# Nanobody replacements against a Streptomyces DUF6303 protein

The target is a DUF6303 family protein from Streptomyces: MNARTLTAQFSSNGGAWRLYVVVPGAPDWPAFRWESTDSVPAVAERRAVLAALGFEPLAGAEWSWTEDSQDPDDDSTPPVLIAALPVREAVPV

The starting nanobody, numbered sequentially along its chain: QVQLQESGGGLVQAGGSLRLSCAASGSLSSRYLKGWYRQAPGKEREFVATISGRGRIVYADSVKGRFTISRDNAKNTVYLQMNSLKPEDTAVYYCAVLEVTPSINEDSKYYWGQGTQVTVSS

Predicted complex (target, then binder):
Amino acid sequence: MNARTLTAQFSSNGGAWRLYVVVPGAPDWPAFRWESTDSVPAVAERRAVLAALGFEPLAGAEWSWTEDSQDPDDDSTPPVLIAALPVREAVPV
Amino acid sequence: QVQLQESGGGLVQAGGSLRLSCAASGSLSSRYLKGWYRQAPGKEREFVATISGRGRIVYADSVKGRFTISRDNAKNTVYLQMNSLKPEDTAVYYCAVLEVTPSINEDSKYYWGQGTQVTVSS
Repeated sequence: MNARTLTAQFSSNGGAWRLYVVVPGAPDWPAFRWESTDSVPAVAERRAVLAALGFEPLAGAEWSWTEDSQDPDDDSTPPVLIAALPVREAVPV
Repeated sequence: QVQLQESGGGLVQAGGSLRLSCAASGSLSSRYLKGWYRQAPGKEREFVATISGRGRIVYADSVKGRFTISRDNAKNTVYLQMNSLKPEDTAVYYCAVLEVTPSINEDSKYYWGQGTQVTVSS
């Protein structure tokens, strides 16, 4: 029995980036919010945050970006960028 | 709260080495990153290297192979050994601790040291 695959998401809210792991059926999800607003956190830093959250990317996985409207039913609202990455619970080192 | 005290910066010739230390006070959960960021004049602060509470190490590509992060849990201290230094490594180096949260609705905690200047002359 292998650890289940979960999804990490990475998106901007109010000018600050956040990364969280979606846990189906849970009321809350493990997360981190960056304080900086001027640049996109590098992939290496996102991996470091994932490790602190207790997760690791699946082998060979890369972030997948999706563009949508802020209101998905109203295409005139500002665009939103969301990245997703398949992850699993990390084995302790 | 967490307080961070850095040491070990200085002036060094290209190709040289320096070792930075950062002592932390206060309680840290197992869900943290501890490590180093740097900021050169006119540039944004950038990630250098971190170690998680569970021991996972991550480096920025620009320093991989030249810098080594390590820790001494008994002293609550993290180190950055910087070898093969280049003028491009010139920056203020900040010790940082990031604590993740169990809830997307909680504020994350981000702690910075005062910074220590590293200057690499050609």

All structures and binding effects here come from model predictions, not from experiments.

## 1. T101S and E106R

With these two CDR3 replacements, predicted binding is sharply reduced from the starting design. Thr101 originally hydrogen-bonds to the backbone of target Ala31, while Glu106 has no stable contact. The variant cannot be placed reliably on the target, so its contacts offer no explanation. The start remains the running best.

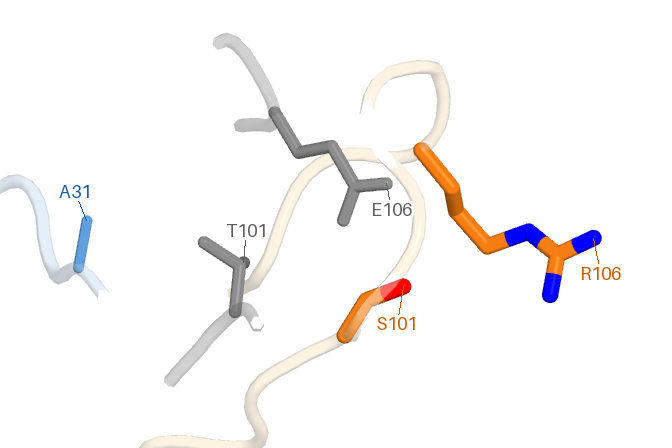
T101S and E106R overlaid on the earlier pose, with old side chains gray, new ones orange and target Ala31 blue. These views use one predicted model apiece and draw its polar contacts as dashes; the text counts only contacts that most of the models share.

## 2. S30P

Predicted binding is essentially unchanged by S30P in CDR1. Neither serine nor proline holds a contact here. The neighboring binder Arg31 loses its hydrogen bond to the backbone of target Leu53, which suggests that bond is dispensable. The proline is not kept.

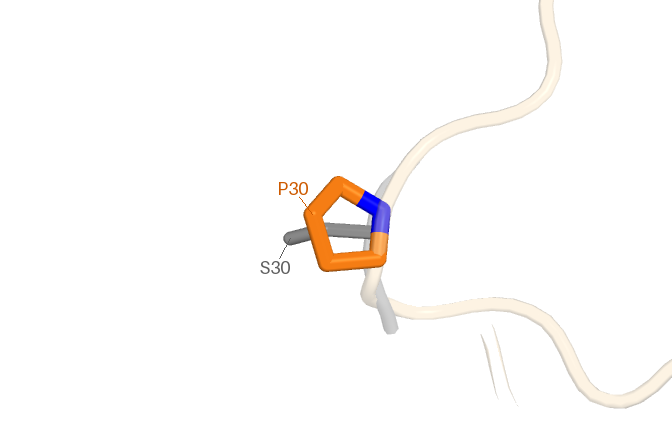
S30P, with no target residue near enough to show.

## 3. L33A, K34E and K109E

Predicted affinity increases with this trio. In CDR1, Leu33 lies against Ala48, Val49 and Ala52 of the target helix, whereas alanine only grazes the two alanines. Binder Thr50 now packs against Ala48, so the smaller residue may let the helix settle differently.

Binder position 34 makes no lasting contact either way, and Glu109 in CDR3 just brushes target Phe32. Both lysine replacements make the nanobody more negative, but their share in the gain is unknown. All three enter the running best.

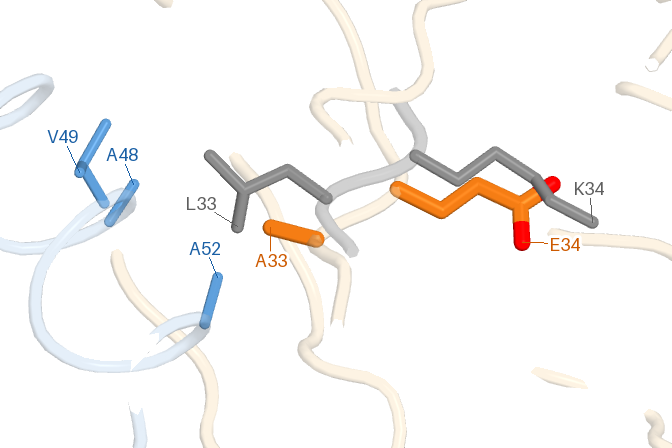
L33A and K34E beside target Ala48, Val49 and Ala52.

## 4. Y110S

On its own, Y110S in CDR3 improves predicted binding. The tyrosine rests on target Phe32, Trp34 and Glu35, while serine keeps only a glancing contact with Phe32. The salt bridge from binder Asp107 to target Arg33 also disappears. These losses do not explain a gain, though the bulky ring may have constrained the loop. Ser110 is carried forward.

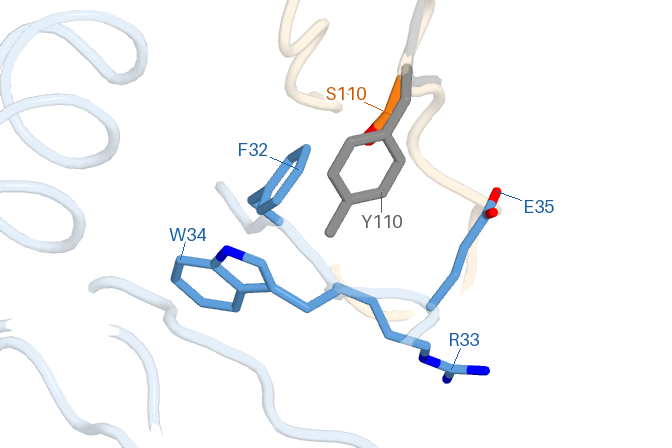
Y110S with target Phe32, Arg33, Trp34 and Glu35.

## 5. E99N, P102Y and E109D

These CDR3 replacements cause a large decrease in predicted affinity. Position 99 still skims target Phe32, position 102 still skims target Asp28, Trp29 and Pro30, and Asp109 loses its faint touch on Phe32. Binder Ser103 even gains a backbone hydrogen bond with target Trp29, and the Asp107 salt bridge returns. The contacts leave the drop unexplained, and the design is set aside.

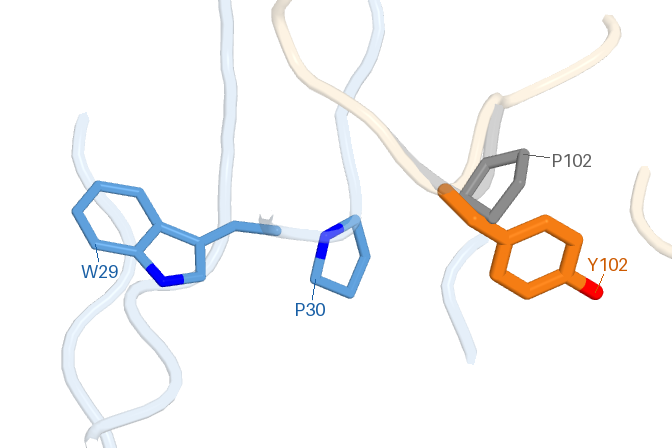
P102Y next to target Trp29 and Pro30.

## 6. Y59R, T101S and I104T

Predicted binding is strongly reduced here. In CDR3, Ile104 packs against target Arg18, Tyr20 and Ala31. The smaller, polar threonine keeps the backbone bond with target Trp29 but loses Arg18, suggesting poorer coverage of this strand surface. Ser101 preserves the Ala31 hydrogen bonds, and Arg59 in CDR2 gives up a light contact with target Ala44. No single replacement can be blamed, and none is kept.

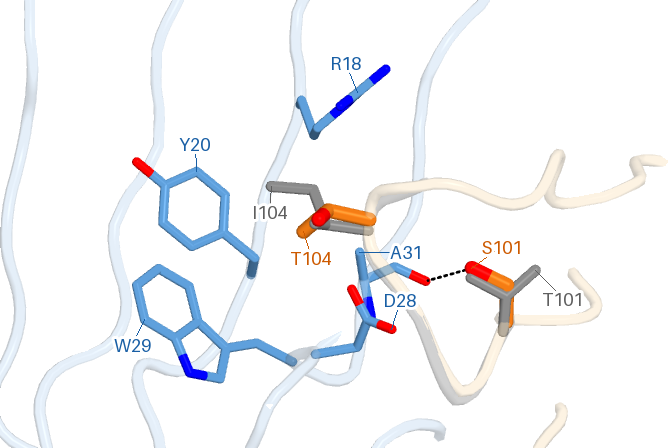
I104T and T101S among target Arg18, Tyr20, Asp28, Trp29 and Ala31.

## 7. L98A and V100L

Predicted affinity decreases steeply with this CDR3 pair. In the running best, Leu98 packs against target Phe32, and Val100 bridges Phe32 and the helix residues Ala52 and Leu53. The variant has no dependable pose. Shrinking one side chain while enlarging the other plausibly spoils the fit to this hydrophobic patch, and the pair is dropped.

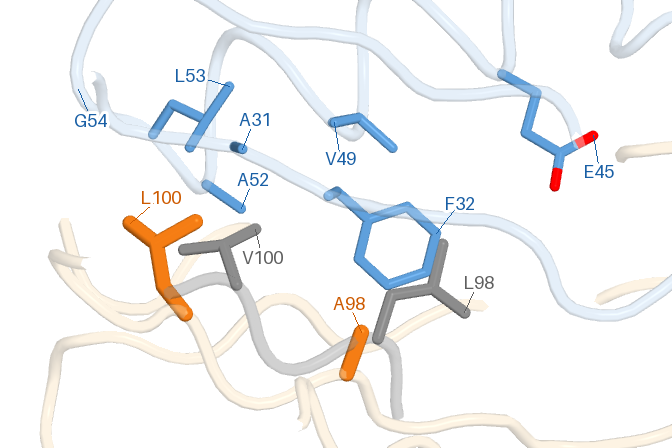
V100L and L98A superimposed on the earlier pose, near target Phe32, Val49, Ala52 and Leu53.

## 8. D107Q

D107Q in CDR3 reduces predicted binding. Aspartate only grazes target Arg33 in the running best, and glutamine makes no stable contact. A negative charge near that arginine probably helps even without a persistent salt bridge, so Asp107 stays.

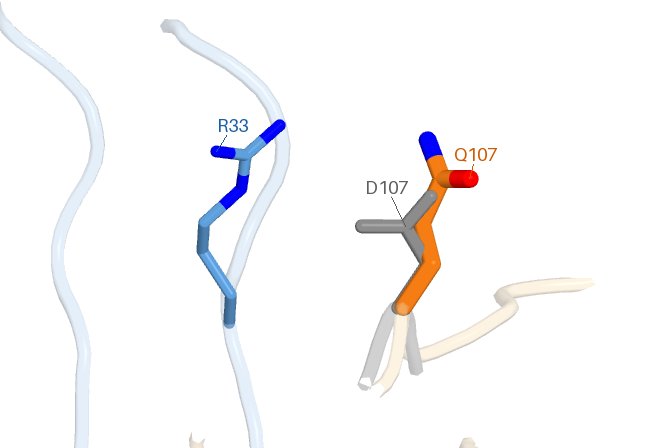
D107Q opposite target Arg33.

## 9. R31N and G53S

Together, these replacements improve predicted binding. Asn31 in CDR1 trades arginine's hydrogen bond to the target Leu53 backbone for a light touch on target Ala52. Position 53 in CDR2 has no steady contact before or after, but its neighbors gain some. Binder Ser52 packs against Ala52, while binder Arg54 hydrogen-bonds to the Ala52 backbone and rests on Leu53.

Exposed carbonyls at the end of a helix suit an arginine, and either replacement might help position it there. This design becomes the running best.

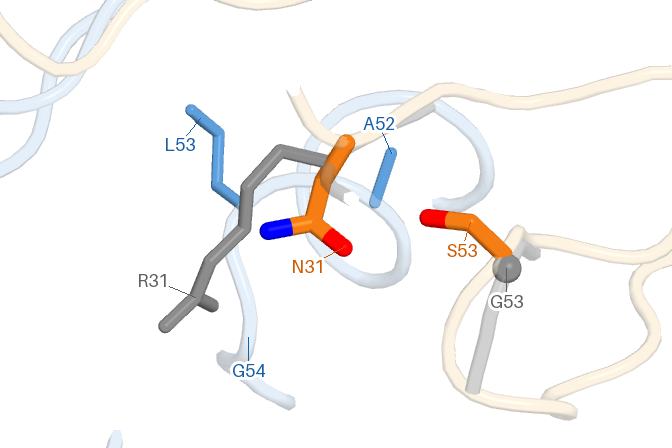
R31N and G53S near target Ala52, Leu53 and Gly54.

## 10. N31F and R54Y

A large decrease in predicted affinity follows these replacements. Phe31, like asparagine, hardly reaches target Ala52. Tyr54 keeps contact with target Gly54 and gains a backbone bond with target Val93, but loses arginine's hold on Ala52 and Leu53. Binder Ser52, Arg56 and Ser108 also shed contacts. A looser grip on the helix end is a plausible cause, and neither replacement is kept.

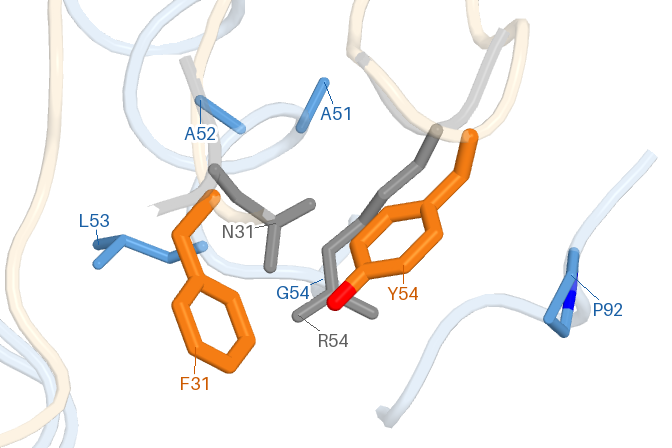
R54Y and N31F around target Ala51, Ala52, Leu53, Gly54 and Pro92.

## 11. N31S, L98P and D107Y

Predicted binding is greatly reduced, and no reliable pose emerges. In the running best, Asn31 grazes target Ala52, Leu98 covers target Phe32, and Asp107 again forms a salt bridge with target Arg33. Tyrosine removes that negative charge and proline restricts the CDR3 backbone, so either could contribute. The running best stands.

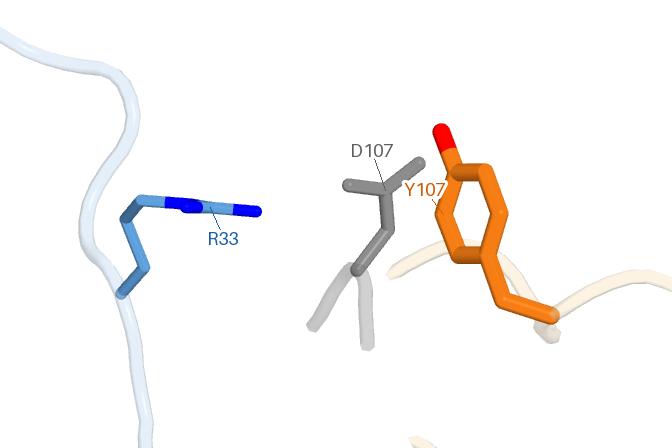
D107Y placed on the earlier pose, beside target Arg33.

## 12. T50N and S108R

With this pair, predicted affinity decreases substantially. Asn50 in CDR2 still packs against target Ala48. In CDR3, Ser108 nestles against target Phe32 and Arg33 and hydrogen-bonds to the Arg33 backbone, but arginine keeps none of this, perhaps being too long and repelled by the like charge. Binder Arg54 also lets go of target Ala52 and Leu53. Both replacements are discarded.

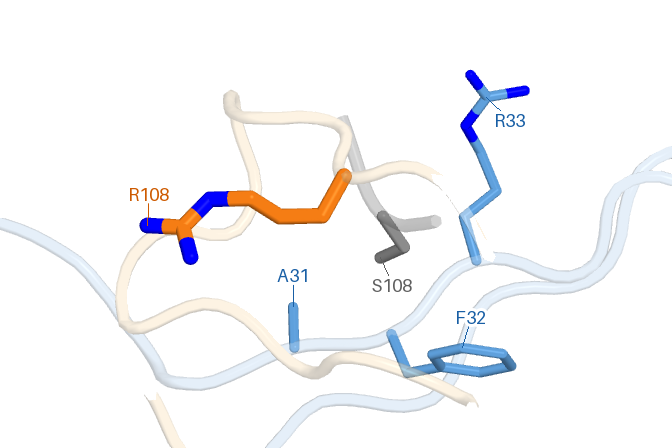
S108R with target Ala31, Phe32 and Arg33.

## 13. N31H, T101L and S110R

This combination leaves predicted binding much reduced. His31 still only brushes target Ala52. Leu101 retains the backbone pairing with target Ala31 but has no hydroxyl for the other hydrogen bond. Arg110 gains packing on target Phe32 and a salt bridge with target Glu45.

Meanwhile, binder Ser52 loses Ala52, and Arg54 exchanges target Ala52 and Leu53 for a backbone bond with Val93. The losses apparently outweigh the gains, and nothing is carried forward.

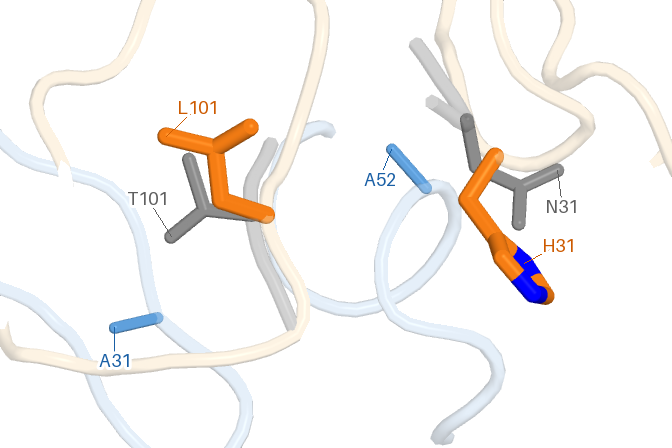
T101L and N31H with target Ala31 and Ala52.

## 14. V58A, Y59I and P102A

Predicted affinity decreases with these three replacements. In CDR2, Ala58 still packs against target Arg47 and Ala48, while Ile59 grazes target Ala44 but no longer Arg47. Ala102 in CDR3 keeps proline's light contacts. The clearer change is indirect: binder Ser52 loses target Ala52, and Arg54 loses Ala52 and Leu53, which may explain the decline. The design is not kept.

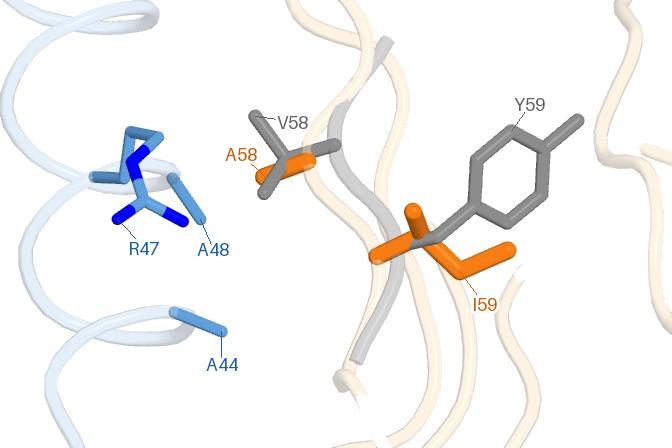
V58A and Y59I facing target Ala44, Arg47 and Ala48.

## 15. Y59F and E106L

Predicted binding is about unchanged. Phe59 skims target Ala44 and Arg47 just as tyrosine does, suggesting the hydroxyl matters little, and CDR3 position 106 still has no stable partner. Binder Ser52 loses its packing on target Ala51 at little apparent cost. The running best stays as it is.

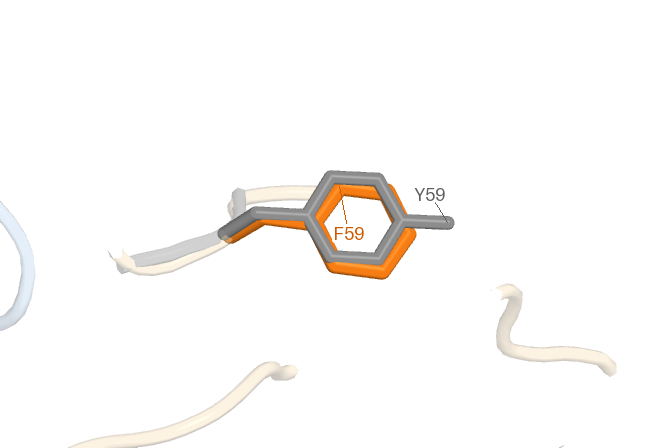
Y59F, with no target residue within drawing range.

## 16. L98I and I104P

These CDR3 replacements sharply reduce predicted binding, leaving no trustworthy pose. Isoleucine changes the branching of the side chain that covers target Phe32. Proline lacks an amide hydrogen and isoleucine's reach, so it could disturb both the backbone bond with target Trp29 and the packing on Arg18, Tyr20 and Ala31. Neither is retained.

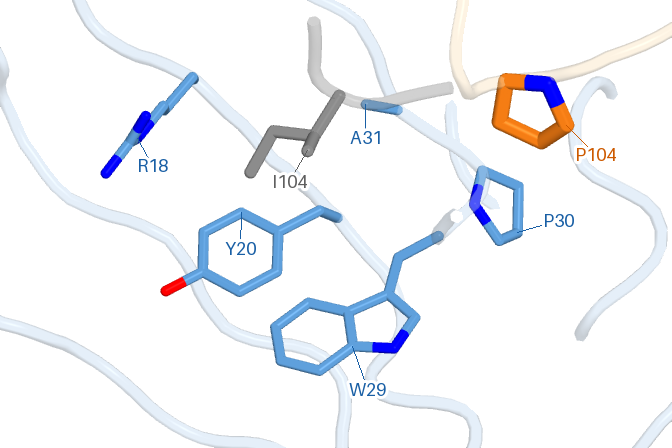
I104P overlaid on the earlier pose, among target Arg18, Tyr20, Trp29, Pro30 and Ala31.

## 17. Y32R

Y32R alone in CDR1 brings a large decrease in predicted affinity. Tyrosine merely brushes target Ala52, and arginine holds no contact, yet the pose shifts. Framework Tyr37 loses its hydrogen bond and packing with target Glu45 and moves onto Ala48. Framework Phe47 leaves target Ala44 and gains Ala51, while binder Ala33 packs against Ala52. Tyr32 may therefore support the binding geometry indirectly, and it stays.

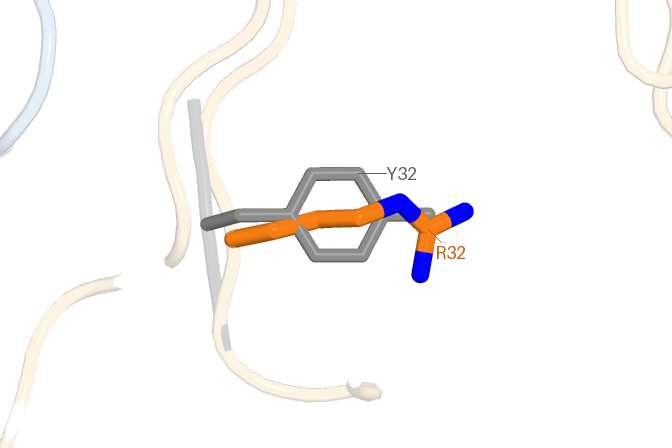
Y32R with the old binder laid onto the new pose and no target residue close enough to show.

## What the predictions favor

The best overall is design 9, carrying R31N, L33A, K34E, G53S, K109E and Y110S. Its predicted binding is greatly improved over the start, and its interface is modelled with confidence.

Final sequence: QVQLQESGGGLVQAGGSLRLSCAASGSLSSNYAEGWYRQAPGKEREFVATISSRGRIVYADSVKGRFTISRDNAKNTVYLQMNSLKPEDTAVYYCAVLEVTPSINEDSESYWGQGTQVTVSS

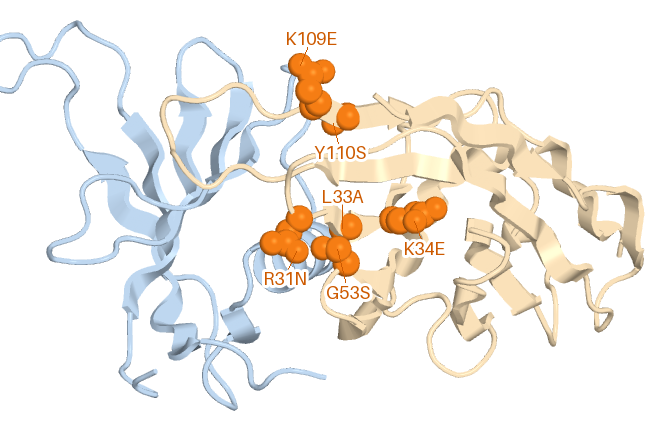
The final complex, with the target pale blue, the binder pale orange and side chains that differ from the start as orange spheres.

Along the target helix, the predictions favor binder Tyr37 hydrogen-bonding to Glu45, with Phe47, Thr50 and Val58 packing around Ala48. At the helix end they favor a small Ser52 and a hydrogen-bonding Arg54.

In CDR3, they favor hydrophobic Leu98 and Val100 on target Phe32, and Ile104 over target Arg18 and Tyr20. Hydroxyl-bearing Thr101, Ser103 and Ser108 bond to target Ala31, Asp28 and Arg33 respectively, while acidic Asp107 complements Arg33. Most of these preferences are inferred from contacts and combined replacements.

Single replacements give the firmest guidance: the predictions favor serine over tyrosine at binder position 110, and disfavor glutamine at 107 and arginine at 32. More tentatively, they argue against replacing Leu98, putting proline at 104 or arginine at 108, and pulling Arg54 off the helix end.